A tyrosine on a β-strand is the only aromatic residue at the site considered here, on a nuclear transport factor 2 family protein from Rhodobacterales. The binder is a 72-residue minibinder.

Target sequence: MNAPTDLINAVETYLDGIHECSVDKLNTVFHPASSLFDSDNGTVFVEPIESFLQDVSTRVSPASVGQAREAEILMIDYLSPINATVKIRIRAHKNVFVDHLAFVKGEAGWQIVAKIWHLERLVDDVADLSAA

Starting binder sequence: NNEPLNFTLFVKTKDFPEEMQINAEMTKKELEEFIKELPLAMGDIKRIRVEYEENGEPSEEYYYFGGDDDDQ

In silico complex, binder last:
Amino acid sequence: MNAPTDLINAVETYLDGIHECSVDKLNTVFHPASSLFDSDNGTVFVEPIESFLQDVSTRVSPASVGQAREAEILMIDYLSPINATVKIRIRAHKNVFVDHLAFVKGEAGWQIVAKIWHLERLVDDVADLSAA
Amino acid sequence: NNEPLNFTLFVKTKDFPEEMQINAEMTKKELEEFIKELPLAMGDIKRIRVEYEENGEPSEEYYYFGGDDDDQ
Repeated sequence: MNAPTDLINAVETYLDGIHECSVDKLNTVFHPASSLFDSDNGTVFVEPIESFLQDVSTRVSPASVGQAREAEILMIDYLSPINATVKIRIRAHKNVFVDHLAFVKGEAGWQIVAKIWHLERLVDDVADLSAA
Repeated sequence: NNEPLNFTLFVKTKDFPEEMQINAEMTKKELEEFIKELPLAMGDIKRIRVEYEENGEPSEEYYYFGGDDDDQ
């Protein structure tokens, strides 16, 4: 069993990539053939990584507005020395997301081959003007 | 002995507000090498859960580390 350092480093690059909206960092850790998957009203949507990176390139990042990175690795579940699922939580602005990231280790290192996610909650300390 | 078991490491570092779980099926020797190579302080591992089967029933044990009694 390989040490978890290289996988943890890949996850940290992902977390930074999301926080900074960094196409370069995200492109490093996503496999080129990877996709993101979601469901809306019973229809499954597939977003190839190239589309996600283009969207990321247009975002105002949490880092650019001075938000500290609020993220954690919740679970790393190794299926074998070369494939694992990682669960993380990360805040982007007032949204708190949880992700399952499917990783495979190749010659280029650990790369995400699939991402699914869920909006877990909105952070009420940012914009609840009715509670002021 | 050399049979893989399902181990879960519960890790708490100052960088995360909640415990991180690292789960893998490995042998005891592999677990020992895994722990030695962690980029974490030994005290960051709070406990390890081992899952096994006893008399046909699922069973588990916990091994606790470091944080139980720092006062002596």

All structures and outcomes here are predictions from a structural model, unverified by measurement. Each design is compared with the parent sequence, meaning the best one up to that point.

Does N23R, in the binder's second strand, together with F34L in its helix, bring about stronger binding than that of the parent sequence?

Prediction: No; expected binding roughly matches the parent's. An amide gives way to a positive charge and an aromatic ring to a smaller aliphatic group. Neither the starting binder nor this design can be placed reliably on the target, so their contacts cannot be compared.

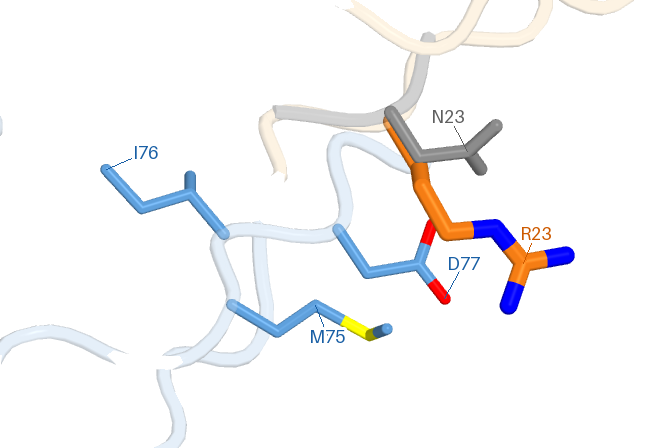
N23R near target Met75, Ile76 and Asp77, with the old side chain gray, the new one orange and target residues blue. The close-ups each come from a single predicted structure, whose polar contacts are dashed; a bond that most other predictions lack is treated as absent in the text.

Is the E37R variant a poorer binder than the parent sequence?

Prediction: Yes, it is modelled as a poorer binder. The substitution reverses a charge on the binder's helix, but with the binding position uncertain, no contact explains the loss.

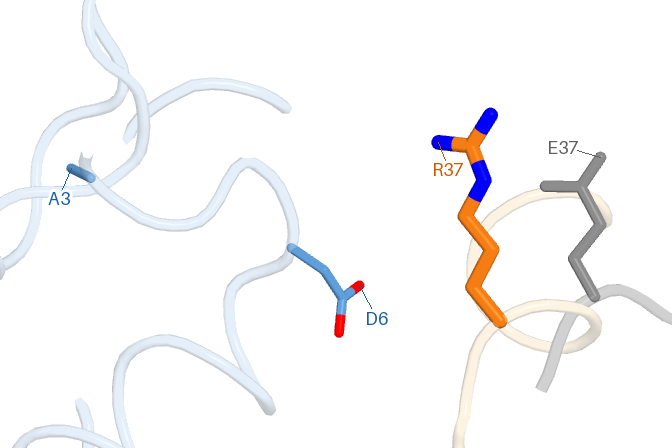
E37R with target Ala3 and Asp6.

Would F16L, I22Q and N23K likely compromise the binder's hold on the target?

Prediction: Yes, a weaker hold is expected. A binder loop loses an aromatic ring, while the second strand trades a hydrophobic side chain for a polar one and gains a charge. Placement stays unresolved, and the three effects cannot be separated.

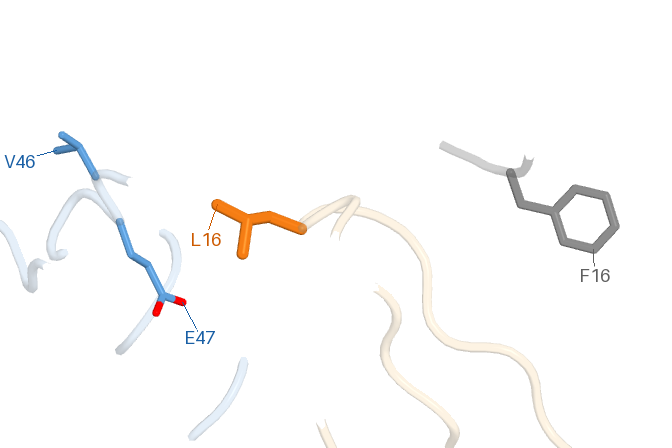
F16L with target Val46 and Glu47, the parent overlaid on the new pose.

Does E25Y strengthen binding?

Prediction: No, computed binding weakens. An aromatic ring replaces an acid in the binder's second strand, and there is no dependable interface from which to read a cause.

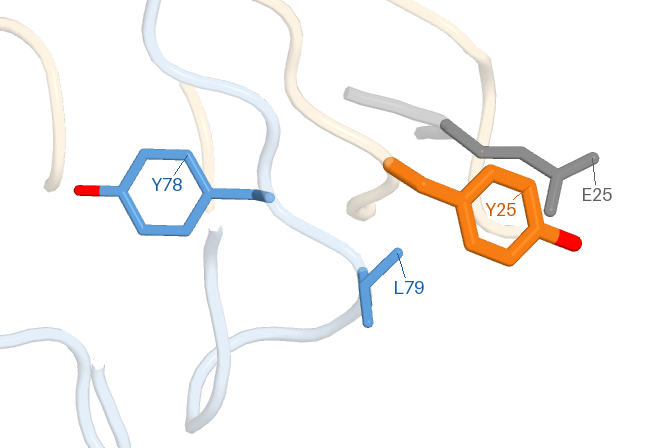
E25Y with target Tyr78 and Leu79.

Is the design with F16W, M20Q and E37F a poorer binder?

Prediction: Yes, poorer binding is predicted. The binder's loop takes a larger ring, its second strand an amide, and its helix a ring in place of an acid. No settled binding position emerges to show which matters.

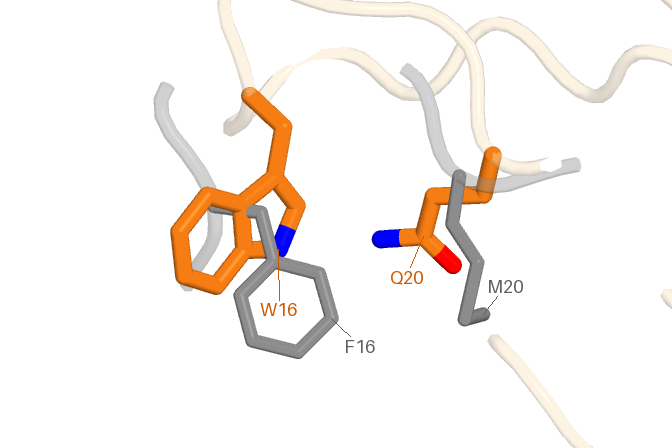
F16W and M20Q, the parent overlaid on the new pose, with no target residue close enough to draw.

Would E18Y and M20Y loosen the binder's hold?

Prediction: Unlikely; the modelled hold stays about the same. Tyrosines offer both packing surface and hydrogen bonds, yet adding them to the binder's loop and second strand leaves the docking undefined.

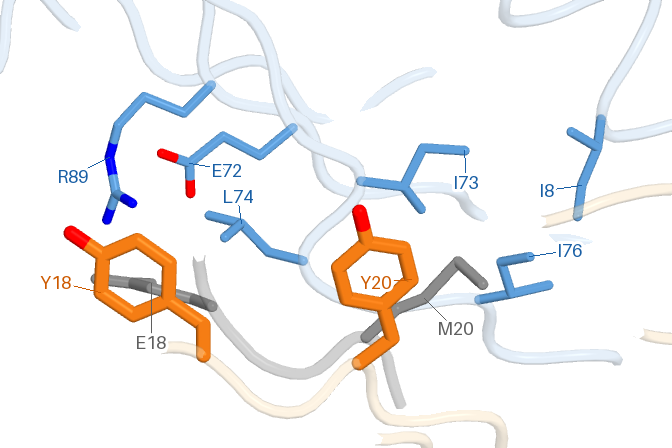
E18Y and M20Y with target Ile8, Glu72, Ile73, Leu74, Ile76 and Arg89.

Does N23E bring about stronger binding?

Prediction: No, binding is expected to weaken. A neutral amide in the binder's second strand becomes a longer, negatively charged side chain. The geometry is too uncertain to say why that hurts.

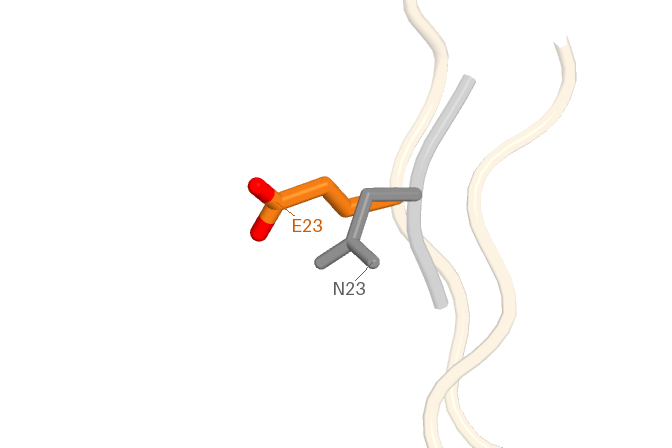
N23E, the parent overlaid on the new pose, with no target residue within drawing range.

Do M20R and E30L make a poorer binder than the parent sequence?

Prediction: Yes, a poorer one as modelled. The binder's second strand gains a positive charge and its helix loses a negative one, with no trustworthy contacts to implicate either.

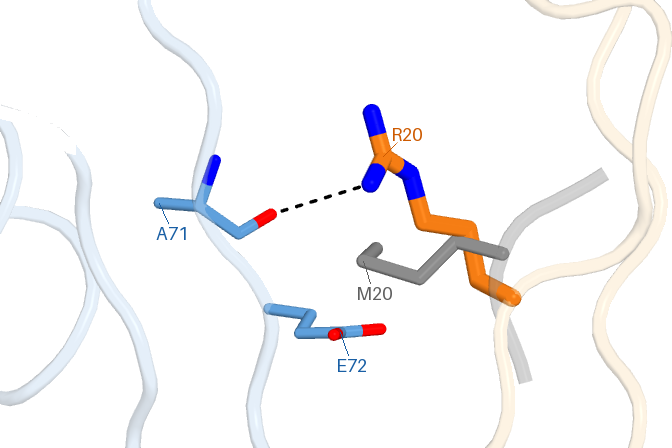
M20R with target Ala71 and Glu72, the parent overlaid on the new pose.

Would M20V compromise the hold on the target?

Prediction: Yes, the predicted hold weakens. Valine generally suits a strand, so strand preference alone seems insufficient at binder position 20. Methionine's longer reach may matter, though no firm placement supports that inference.

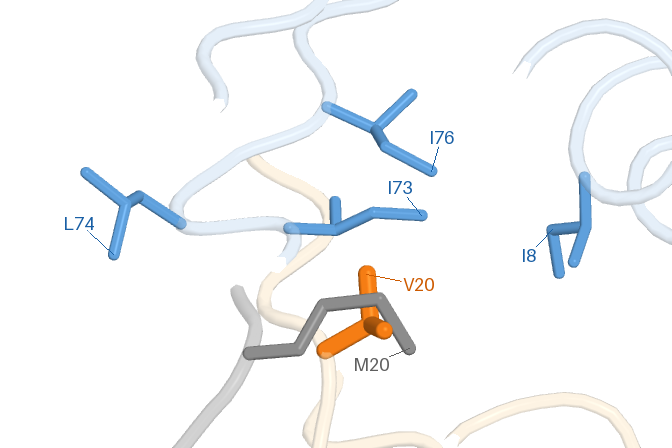
M20V with target Ile8, Ile73, Leu74 and Ile76.

Does F16T give stronger binding?

Prediction: No; computed binding is about level with the parent's. A small polar side chain replaces the ring in the binder's loop without settling where it docks. The starting binder remains the parent sequence.

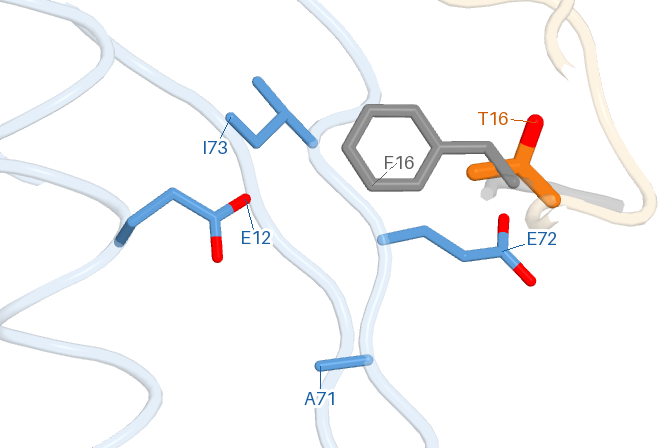
F16T with target Glu12, Ala71, Glu72 and Ile73.

Is the variant with D15K and F16H a poorer binder?

Prediction: No, it is predicted to be a better binder, and it now has a well-defined position on the target. In the binder's loop, Lys15 rests against target Glu12 and forms a salt bridge with it, despite also lying near the positive target Arg69. Binder His16 hydrogen-bonds to the same glutamate and touches target Ile73.

The original aspartate would tend to repel that glutamate, and phenylalanine's ring cannot donate such a hydrogen bond. This plausibly explains the gain, although neither substitution is tested alone. Both enter the parent sequence.

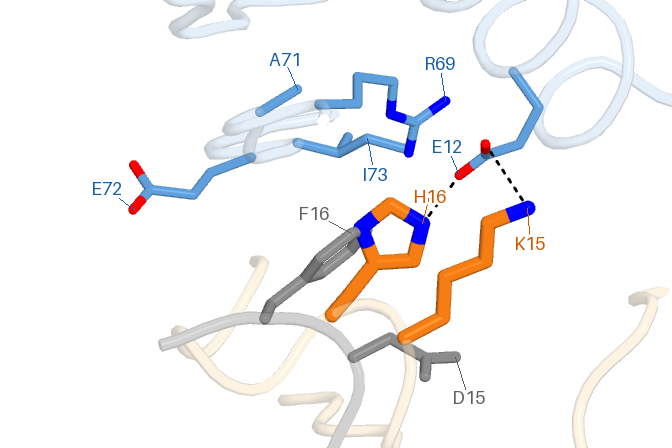
F16H and D15K with target Glu12, Arg69, Glu72 and Ile73.

Would E19R, I22A and F34V compromise the binder's hold?

Prediction: Yes, the expected hold is far weaker, and the defined binding position is lost. In the parent, binder Ile22 lies against target Ile76 and Tyr78, binder Phe34 also meets that tyrosine, and binder Glu19, in the loop, only grazes target Leu74. Shrinking both hydrophobic side chains probably strips packing from the tyrosine, though the charge reversal may contribute.

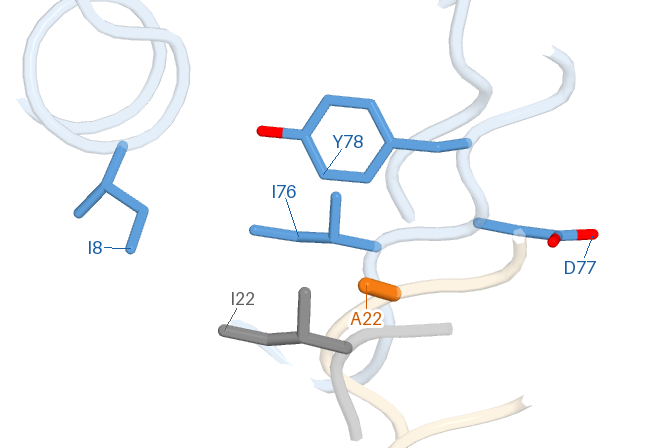
I22A overlaid on the parent's pose, with target Ile8, Ile76, Asp77 and Tyr78.

Do F34L, L38K and P39L bring about stronger binding?

Prediction: No, predicted binding weakens greatly, and the design no longer docks reliably. All three lie in the binder's helix, where Phe34 contacts target Tyr78, Leu38 brushes target Ile8, and Pro39 meets target Asp6 and Ile8. Losing the ring or putting a charge beside a hydrophobic residue could each be costly, but neither is isolated.

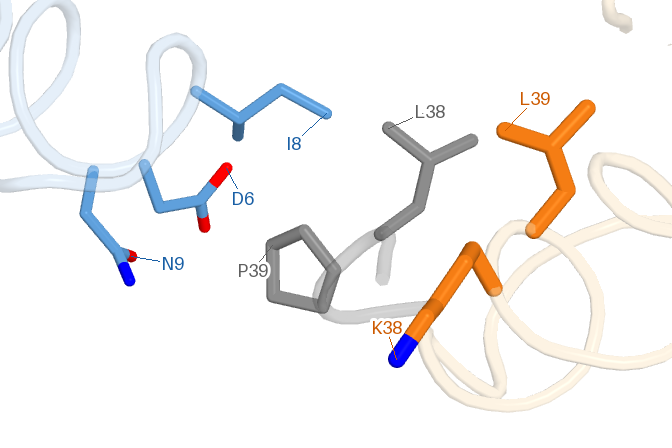
L38K and P39L overlaid on the parent's pose, with target Asp6, Ile8 and Asn9.

Is the I22R variant a poorer binder than the parent sequence?

Prediction: Yes, it is modelled as far poorer, with no dependable placement. Binder Ile22 nestles against target Ile76 and Tyr78, a largely nonpolar surface ill suited to a long, charged arginine. A need for hydrophobic bulk here would also fit the poorer designs containing alanine or glutamine at this position.

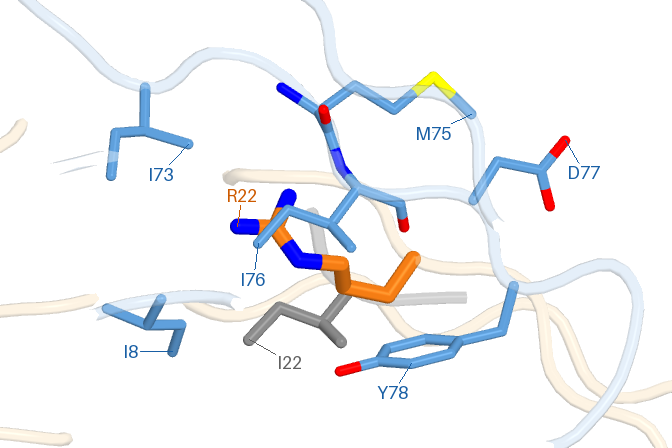
I22R overlaid on the parent's pose, with target Ile8, Ile73, Met75, Ile76, Asp77 and Tyr78.

Would A41L loosen the hold on the target?

Prediction: Unlikely; the hold is expected to tighten. Ala41, in the binder's helix, has no consistent partner, whereas leucine reaches Thr5, Ile8 and Asn9 on a target helix. The added nonpolar surface is the probable benefit.

The binder also shifts, bringing its His16 against target Glu72, its Gln21 against target Met75 and its Phe34 against target Pro4. Its Lys15 and His16 give up their links to target Glu12, which therefore seem dispensable in this arrangement. A41L joins the parent sequence.

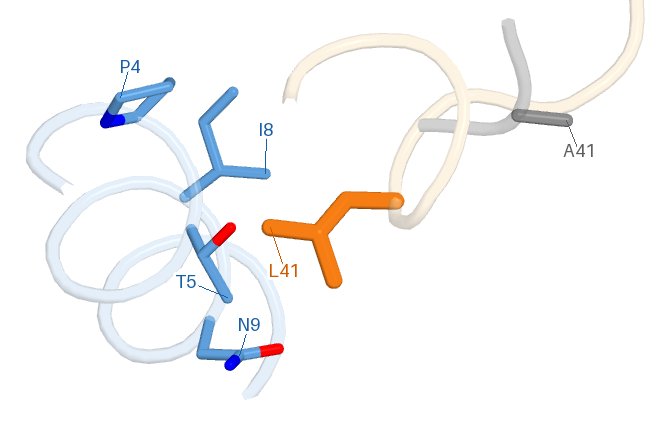
A41L with target Pro4, Thr5, Ile8 and Asn9, the parent overlaid on the new pose.

Do M20L, E37N and L41H strengthen binding?

Prediction: No, modelled binding weakens. Binder Leu20 keeps methionine's contact with target Ile73 and adds target Met75 and Ile76, although binder Gln21 parts from that Met75. In the binder's helix, Glu37 leans on target Pro4, but the shorter Asn37 only skims target Ala3, and His41 keeps none of leucine's contacts. The helix losses appear to outweigh any gain along the strand.

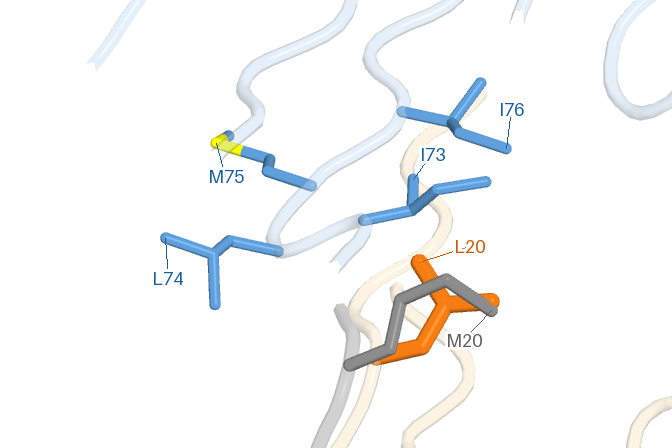
M20L with target Ile73, Leu74, Met75 and Ile76.

Is the design with P39V, E60T and G66P a poorer binder?

Prediction: No, it is predicted to be a far better binder. These positions lie in the binder's helix, fourth strand and a loop, respectively, and none touches the target consistently before or after, so direct contacts do not explain the result. Elsewhere, target Asn2 gains a backbone hydrogen bond from binder Glu25 and packing from binder Met26 and Phe34, while binder Leu41 loses touch with target Asn9.

The effect may run through the fold: removing a helix proline restores a backbone hydrogen-bond donor, threonine suits strands, and proline stiffens loops. No single substitution can be credited, and all three pass into the parent sequence.

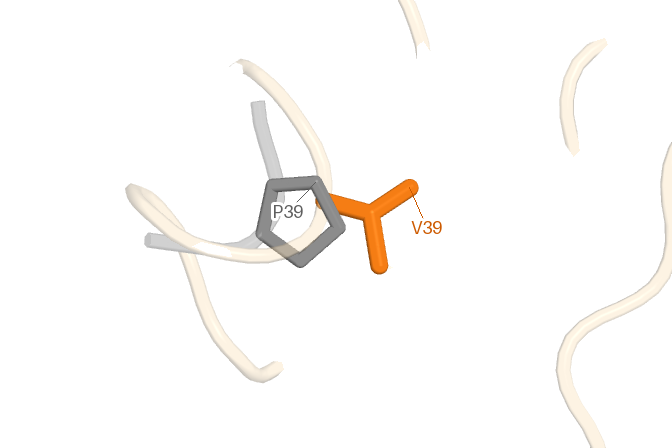
P39V, with no target residue close enough to draw.

Would L38N and L41Y compromise the binder's hold?

Prediction: Yes, the computed hold is much weaker. Binder Asn38 still meets target Pro4, but offers that nonpolar ring an amide in place of leucine. Binder Tyr41 scarcely reaches target Thr5, where leucine covers both it and target Ile8. Binder Met42 picks up that isoleucine, yet binder His16 loses its hydrogen bond to target Glu72, and binder Glu25 and Met26 let go of target Asn2. This helix face seems to prefer aliphatic side chains, though the two effects are not separated.

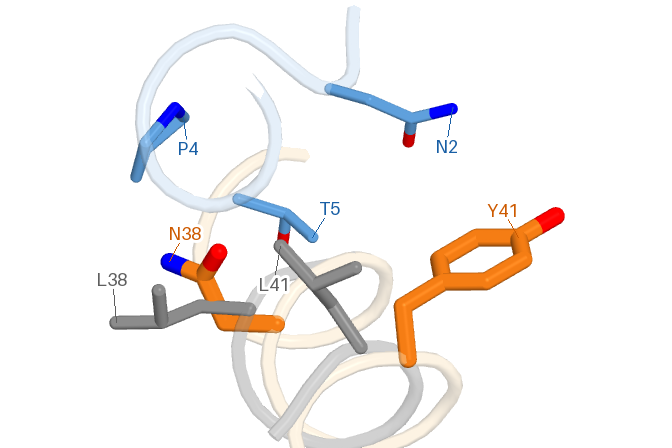
L41Y and L38N with target Asn2, Pro4 and Thr5, the parent overlaid on the new pose.

The best design overall carries D15K, F16H, P39V, A41L, E60T and G66P, and is predicted to bind far better than the starting binder.

Final binder sequence: NNEPLNFTLFVKTKKHPEEMQINAEMTKKELEEFIKELVLLMGDIKRIRVEYEENGEPSTEYYYFPGDDDDQ

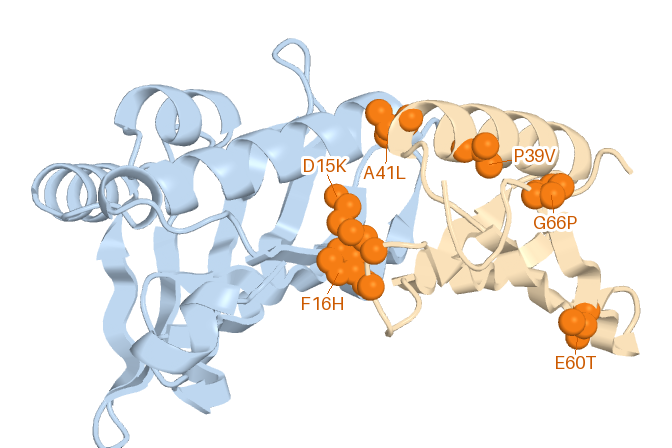
The final complex, with the target pale blue, the binder pale orange and side chains that differ from the start as orange spheres.

What does this target want from a binder?

The predictions favor a strand that pairs with the target's own, through backbone hydrogen bonds from binder Gln21 to target Leu74 and Ile76, and from binder Asn23 to target Ile76 and Tyr78. Nonpolar side chains accompany this pairing: binder Met20 meets target Ile73, while binder Ile22, Ala24 and the aromatic Phe34 gather around target Tyr78.

They also favor a helix covering the start of the target chain, with binder Phe34 and Leu38 on target Pro4 and an aliphatic Leu41 on target Thr5 and Ile8. Polar links complete the interface: binder Glu37 to target Thr5, the binder Glu25 backbone to target Asn2, and binder His16 to target Glu72. Binder Glu18 forms a salt bridge with target Arg89, despite lying near the like-charged target Glu72. Positions away from the interface deserve attention too, possibly because they shape the fold.

The predictions argue most directly against arginine at binder position 22. From combined substitutions, they also caution against shrinking binder Ile22 and Phe34, making position 38 polar or charged, and replacing Leu41 with histidine or tyrosine.